The target was a metal-dependent transcriptional regulator from Natrialbaceae, possibly a single domain of it.

Target sequence: MTDASQYLLVCYLAAEDGAESVSPGYVADELDRSPAVATETLQRLAEEGYLTYEPYDGATLTASGRETAAELYESYAVLATFFRDILELEDPEREAMALAGSVSTLVTERVADTLLETEDADSVDVPARQSTTENR

Starting binder sequence: QRFRFFRDPGRDRELYDADGDAQFAYRVYRHLRRRARRSSSRRRVRRVIAKLYRLFPGDPEARRFVDLLRRAL

This is the structural model for those sequences.
Amino acid sequence: MTDASQYLLVCYLAAEDGAESVSPGYVADELDRSPAVATETLQRLAEEGYLTYEPYDGATLTASGRETAAELYESYAVLATFFRDILELEDPEREAMALAGSVSTLVTERVADTLLETEDADSVDVPARQSTTENR
Amino acid sequence: QRFRFFRDPGRDRELYDADGDAQFAYRVYRHLRRRARRSSSRRRVRRVIAKLYRLFPGDPEARRFVDLLRRAL
């Protein structure tokens, strides 16, 4: 369950960066998994309808998979922002990826409310989002 | 900025699954405890705790967060 969420997120993030598909090797490197585990997981997610997987073309999110990954991404982004801005962790994306899909919607929503409250106090003079966290 | 998210109906099960929420609480606790050892960070740590407590009034998970953090500080 948590592992599946991380795979879908990696595919989603790659697609947002312009990738048409992701290889099992790319996913294995991103999630620190063996290539064999990554292949097996991508195949299972394809069987479940979240993505298509072809050995030469890699994995591509289906419409259903993209919808699920977008929801996971919203949670991931909230957690990463909290880890970056409130806790000032060195690798907030890695911490958020480890928790993606595991943290309840209740907790995620409350973290988002914390960020909104902080943003109101600190962002009065800050221009539109220029996220340094996305430049690492 | 307000995040809007919908989960499939199975996400209600996760509200009762404390593993992910407990891991989140532990990571927050561990990191804040490390920072509280440095005097330059203690005021910021107290502000984070206060914000979390205000956003989760009467919530057992919020009380658990506060209790863990207060025992560390």
């Amino acid at each position: 369950m948590t592992d599946a969420s991380q795979y879908l997120l990696v595919c989603y993030l790659a697609a947002e960066d312009g990738a048409e598909s992701v290889s099992p090797g790319y996913v294995a490197d991103e999630l620190d998994r063996s290539p064999a585990v990554a292949t097996e997981t991508l195949q299972r997610l394809a069987e479940e309808g979240y993505l298509t997987y072809e050995p030469y073309d890699g994995a591509t999110l289906t419409a259903s998979g993209r919808e699920t990954a977008a929801e996971l991404y919203e949670s991931y982004a909230v957690l990463a922002t909290f880890f970056r801005d409130i806790l000032e962790l060195e690798d907030p994306e890695r911490e958020a990826m480890a928790l993606a899909g595991s943290v309840s919607t209740l907790v995620t929503e409350r973290v988002a409310d914390t960020l909104l409250e902080t943003e109101d106090a600190d962002s009065v003079d800050v221009p539109a989002r220029q996220s340094t966290t996305e430049n690492r | 900025q307000r995040f809007r998210f919908f989960r499939d109906p199975g996400r209600d099960r996760e509200l009762y699954d404390a593993d992910g929420d407990a891991q989140f609480a532990y990571r927050v606790y561990r990191h804040l405890r490390r920072r509280a050892r440095r005097s330059s960070s203690r005021r910021r740590v107290r502000r984070v705790i206060a914000k979390l407590y205000r956003l989760f009034p009467g919530d057992p998970e919020a009380r658990r967060f506060v209790d863990l953090l207060r025992r560390a500080l």

Nothing here was measured in an experiment; all structures and binding outcomes are predictions.

The first design made the binder replacements Arg7Lys, Phe24Ile and Asp59Trp, and in silico it looked like a downgrade from the start. Phe24, on the binder's second helix, had filled a hydrophobic patch formed by target Leu79, Phe82, Phe83, Leu99, Val107 and Val111. In the binder's loops, Asp59 had formed a salt bridge with target Arg110, while Arg7 had no stable partner. The variant could not be placed reliably, so losing the ring or the charge pair was only a plausible cause.

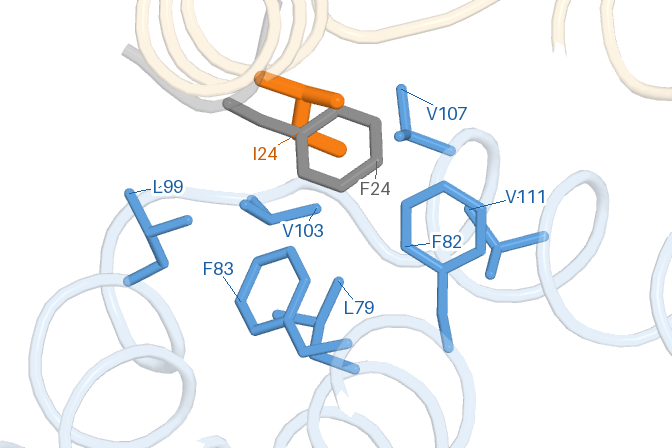
Phe24Ile among target Leu79, Phe82, Phe83 and Leu99, with the old side chain gray, the new one orange and target residues blue. Here and below, any dashes link polar atoms that lie close in one sampled model; the text follows the consensus of the predictions, so the two can differ.

The Val28Phe and Leu55Pro variant was predicted to engage the target less strongly than the running best, still the starting binder. Val28 on the second helix had touched target Phe82, and Leu55 on the third had touched target Thr114. No dependable arrangement emerged. A phenyl ring may have crowded the interface, or proline may have disrupted its helix.

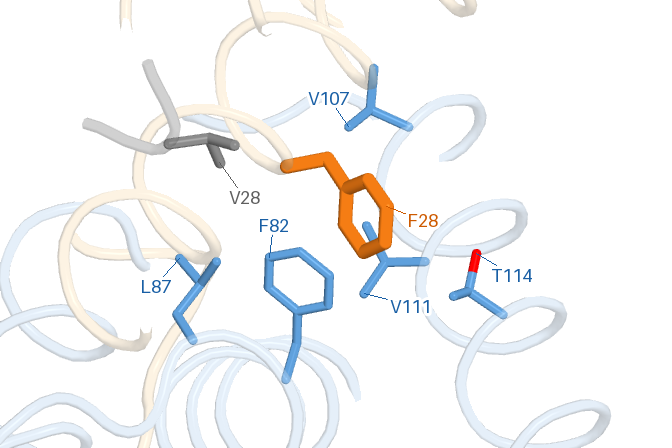
Val28Phe laid onto the earlier pose, near target Phe82, Leu87 and Val111.

On its own, Phe24Leu looked like a step backward in the prediction. The model gave no trustworthy position for the binder. Leucine is hydrophobic but smaller than phenylalanine, which suggested that this version of the binder relied on the ring's broad coverage of the patch.

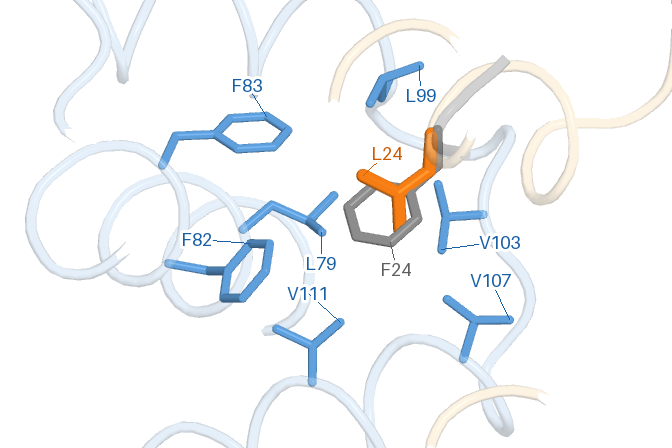
Phe24Leu beside target Leu79, Phe82, Phe83 and Leu99.

Leu55Val likely favored complex formation, as modelled, and became the running best. Where leucine had met target Thr114, valine lay against target Val111 and Leu115. The binder shifted, bringing its Phe24 against target Val103 and its Pro57 against target Arg110. The shorter side chain may have let the third helix settle more snugly on a hydrophobic stretch of the target.

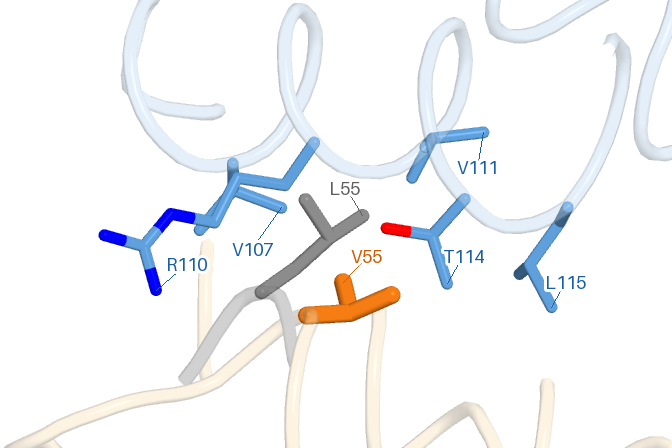
Leu55Val near target Val111, Thr114 and Leu115, with the old binder laid onto the new pose.

Checked in silico, Arg2Leu with Arg35Val looked like a wash and was not kept. Binder loop position 2 had no lasting contact either way. Arg35, on the second helix, had hydrogen-bonded to the backbone of target Leu87 and paired with target Glu88; valine did neither. As the binder moved, its Val28 and Val48 reached target Leu87 and its Lys51 reached target Ile86, perhaps offsetting contacts lost there and at binder positions 24, 32 and 48.

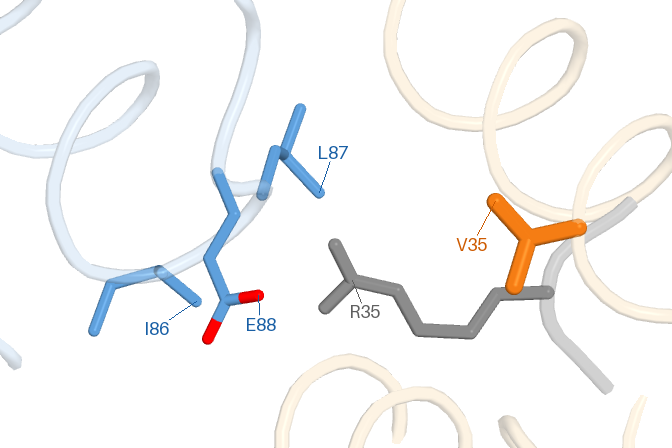
Arg35Val beside target Ile86, Leu87 and Glu88.

The Phe24Leu variant, now carrying Val55, was predicted to bind far less strongly than the running best. The ring had covered the whole hydrophobic patch, including target Val103, and with leucine no reliable complex was found. Val55 evidently did not make up for the smaller side chain.

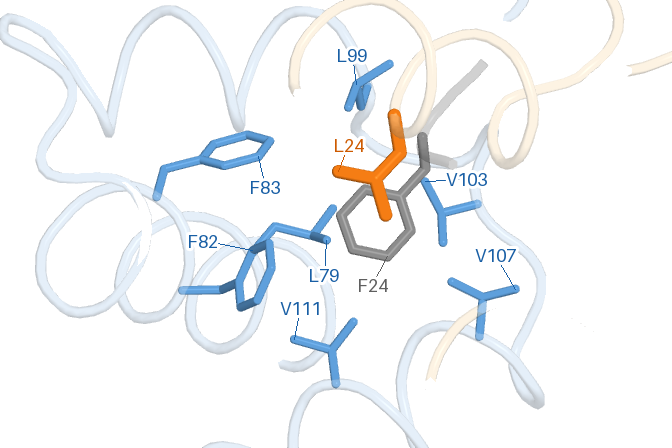
Phe24Leu amid target Phe82, Leu99, Val103 and Val111.

The Val28Ile and Arg54Glu mutant looked like a computed improvement, and both replacements were carried forward. Isoleucine kept the contact with target Phe82 while offering slightly more hydrophobic surface. On the third helix, Arg54 had leaned on target Thr114 and made a backbone hydrogen bond to target Arg110, whereas glutamate only grazed them. Fuller packing or a negative charge near Arg110 might have helped, but the contacts showed no clear gain.

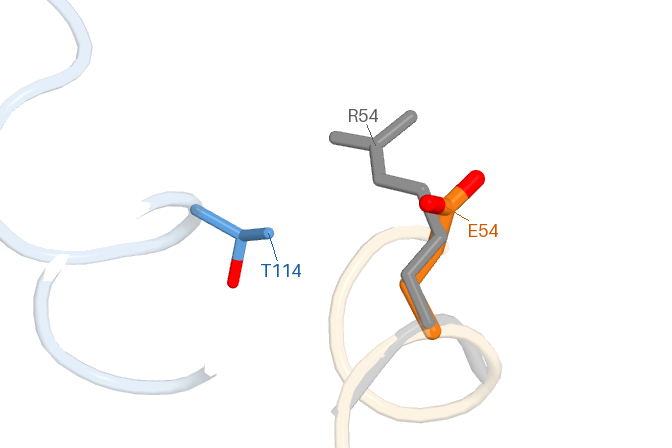
Arg54Glu next to target Thr114.

Together, Ile28Phe, Arg35Lys, Val48Ala and Pro57Met were predicted to disfavor complex formation heavily. Binder Ile28 had rested on target Phe82, binder Arg35 and Val48 had held target Ile86 by a hydrogen bond and by packing, and binder Pro57 had met target Arg110. The new contacts were too uncertain to read. Phenylalanine at 28 again accompanied a loss, although shrinking position 48 could also have been responsible.

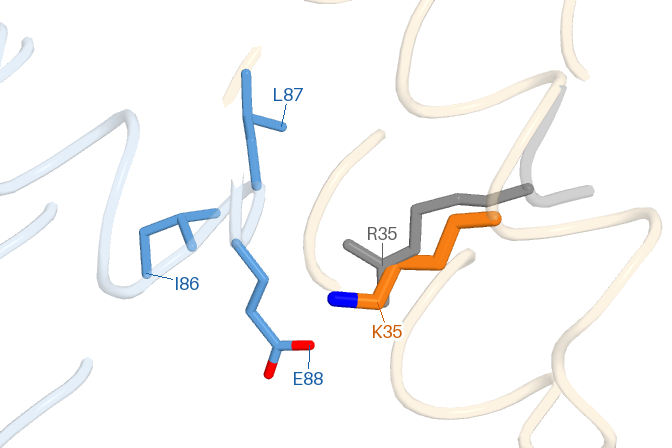
Arg35Lys near target Ile86, Leu87 and Glu88.

An in silico check of Asp17Gly, His31Arg and Val48Ile suggested an upgrade, and this design became the running best. On the second helix, Arg31 kept histidine's packing against target Leu87 and Leu89 and added hydrogen bonds to the backbone of target Leu87 and Glu88. Arginine's long reach and hydrogen-bond donors suit backbone carbonyls where a helix ends, making it a likely contributor, though it was never isolated. Binder Ile48 stayed on target Ile86, and loop position 17 remained without a regular partner.

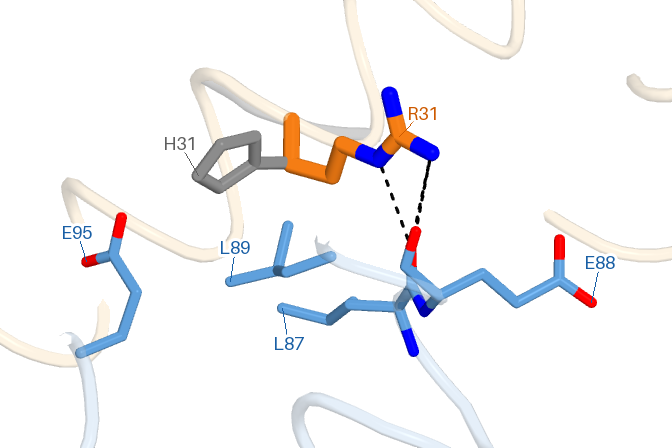
His31Arg with target Leu87, Glu88, Leu89 and Glu95.

The variant with Gly20Ala, Arg44Ser, Ile48Val and Glu54Arg was computed to engage the target much less strongly than the running best. Binder Gly20 had skimmed target Leu99, Ser102 and Val103, possibly leaving little room for a methyl group. On the third helix, Arg44 had formed a salt bridge with target Glu88, while Ile48 and Glu54 had touched target Ile86 and Thr114, respectively. Without a credible pose, the loss could not be assigned to any one replacement.

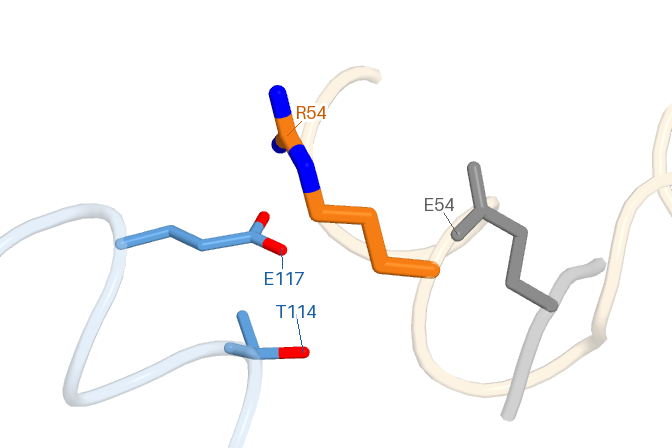
Glu54Arg beside target Thr114 and Glu117.

The Gln23Leu, Arg44Leu, Val55Ile and Phe56His mutant looked like a long step backward in the model. Binder Gln23 had only brushed target Leu99, but binder Val55 and Phe56 had covered target Val107, Arg110 and Val111 between them. The variant's placement was unresolved. Removing the salt bridge from Arg44 to target Glu88, enlarging position 55 and making position 56 more polar were all possible causes.

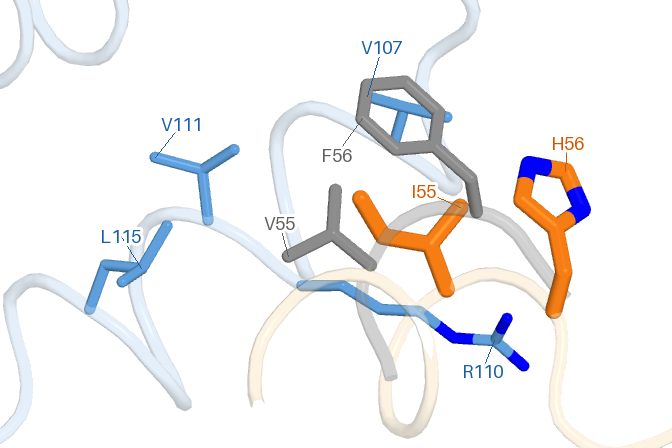
Val55Ile and Phe56His laid onto the earlier pose, near target Val107, Arg110, Val111 and Leu115.

Ile28Leu with Lys51His likely disfavored complex formation, by a large predicted margin. The binder shifted, though leucine still met target Phe82. On the third helix, Lys51 had stretched across target Thr114 and Leu115 and paired with target Glu117; histidine retained only Thr114. The shorter, mostly neutral side chain could explain the loss, as could leucine's different branching at 28.

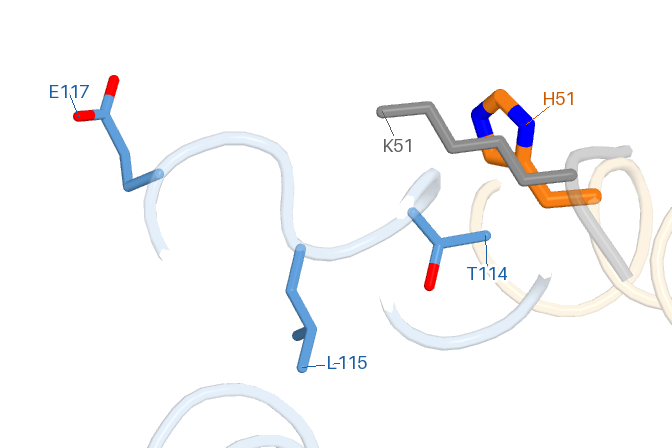
Lys51His near target Thr114, Leu115 and Glu117.

Checked computationally, Ile49Val looked like a wash, and the running best stood. Neither side chain at this third-helix position made steady contact with the target, so trimming it probably cost the interface nothing.

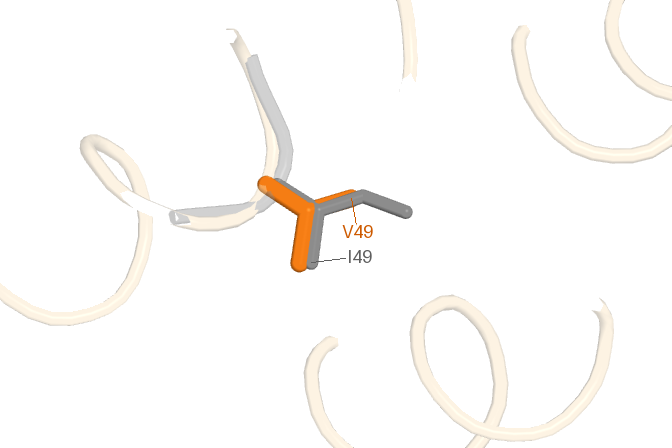
Ile49Val, with no target residue close enough to draw.

The variant combining Ala22Val, Phe24Leu, Arg35Glu and Gly58Asp was predicted to engage the target more strongly than the running best, and took its place. Leu24 kept target Leu79, Phe83, Leu99 and Val103 but let go of Phe82, Val107 and Val111. Glu35 gave up arginine's hydrogen bonds to the backbone of target Ile86 and Leu87, and its salt bridge with target Glu88. Binder positions 22 and 58 had no stable contacts before or after.

The binder also moved, and its Val55 gained a backbone hydrogen bond to target Arg110. Since Phe24Leu alone had twice fared worse, its acceptance probably depended on the accompanying or intervening replacements. The contact changes, mostly losses, did not explain the gain.

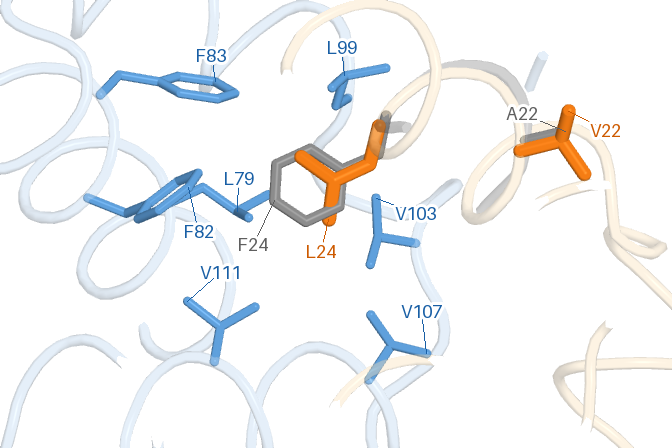
Phe24Leu and Ala22Val, with target Leu79, Phe83, Leu99 and Val103.

The Arg71Glu mutant looked like a wash in the prediction and was set aside. This fourth-helix position had no persistent target partner with either charge, consistent with the lack of effect.

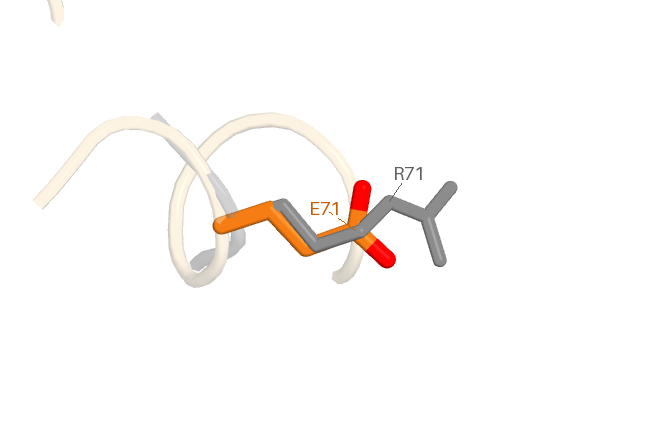
Arg71Glu, with no target residue near enough to show.

Phe5Tyr with Lys51Gln likely left modelled complex formation unaffected, and neither was kept. Binder loop position 5 stayed out of the interface. Glutamine preserved lysine's packing on target Thr114 and Leu115 and added a hydrogen bond to the Thr114 backbone. A shift in pose also put binder Glu35 near the like charge of target Glu88.

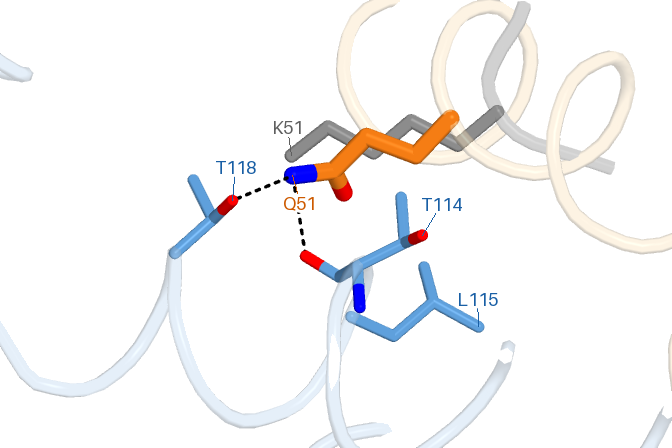
Lys51Gln beside target Thr114, Leu115 and Thr118.

In silico, Phe5Leu with Lys51Gln came out level with the running best, which stayed in place. Position 5 again lacked a target partner, and glutamine made the same contacts, this time with no new like-charge approach. Lys51 in the running best no longer paired with target Glu117, so a neutral side chain that preserved the packing may have been enough.

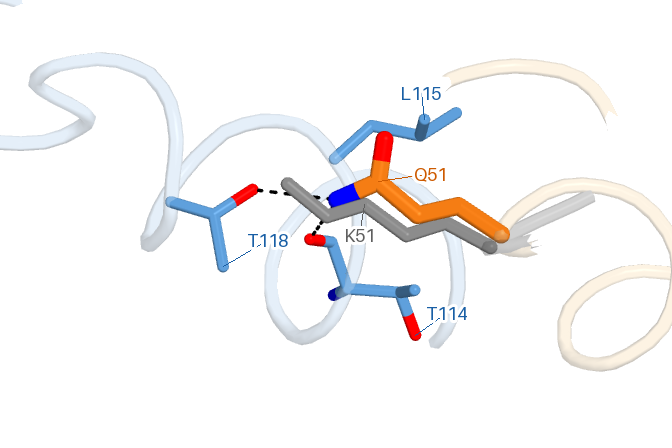
Lys51Gln with target Thr114, Leu115 and Thr118.

The Arg2Leu variant was expected to engage the target about as strongly as the running best did, and was not adopted. Neither residue at this loop position settled against the target, matching what was seen when it accompanied Arg35Val.

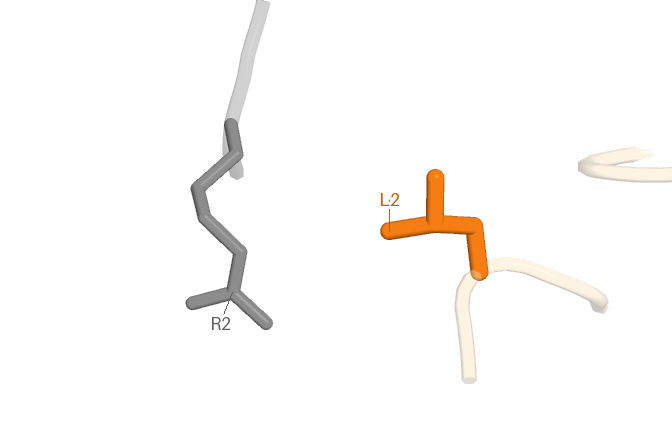
Arg2Leu, with the old binder laid onto the new pose and no target residue close enough to draw.

The overall best was the design that added Ala22Val, Phe24Leu, Arg35Glu and Gly58Asp to the retained Leu55Val, Val28Ile, Arg54Glu, Asp17Gly, His31Arg and Val48Ile. It was predicted to bind far better than the start, with a confidently modelled interface.

Final binder sequence: QRFRFFRDPGRDRELYGADGDVQLAYRIYRRLRREARRSSSRRRVRRIIAKLYEVFPDDPEARRFVDLLRRAL

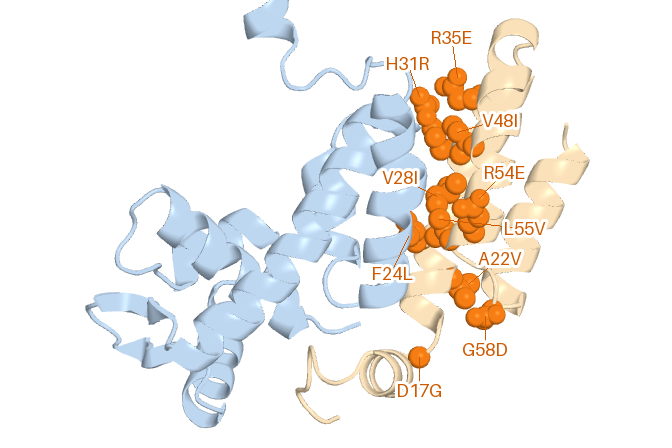
The whole final complex, with the target pale blue, the binder pale orange and side chains that differ from the start as orange spheres.

The predictions favored a hydrophobic face built from the binder's second and third helices. Binder position 24 sat among target Leu79, Phe83, Leu99 and Val103, while binder Ile28, Leu32 and Ile48 met target Phe82, Leu87 and Ile86, respectively. Compact valine at 55, against target Val111 and Leu115, was the only gain isolated to one replacement. Beside it, binder Phe56 and Pro57 covered target Val107 and Arg110, and position 51 accepted lysine or glutamine lying across target Thr114 and Leu115.

Around that face, the favored design used polar side chains. Binder Arg31 and Arg44 hydrogen-bonded to the backbone of target Leu87 and Ile86. Binder Asp21 bonded to target Ser104 and binder Arg27 paired with target Glu95, though neither was varied.

The predictions argued against shrinking Phe24 in isolation, as leucine succeeded only in a more extensively changed binder. Weaker evidence, from combined replacements, counted against phenylalanine or leucine at 28, proline or isoleucine at 55, histidine at 51 or 56, and removing Arg44. The replacements tried at binder positions 2, 5, 49 and 71 brought no predicted benefit.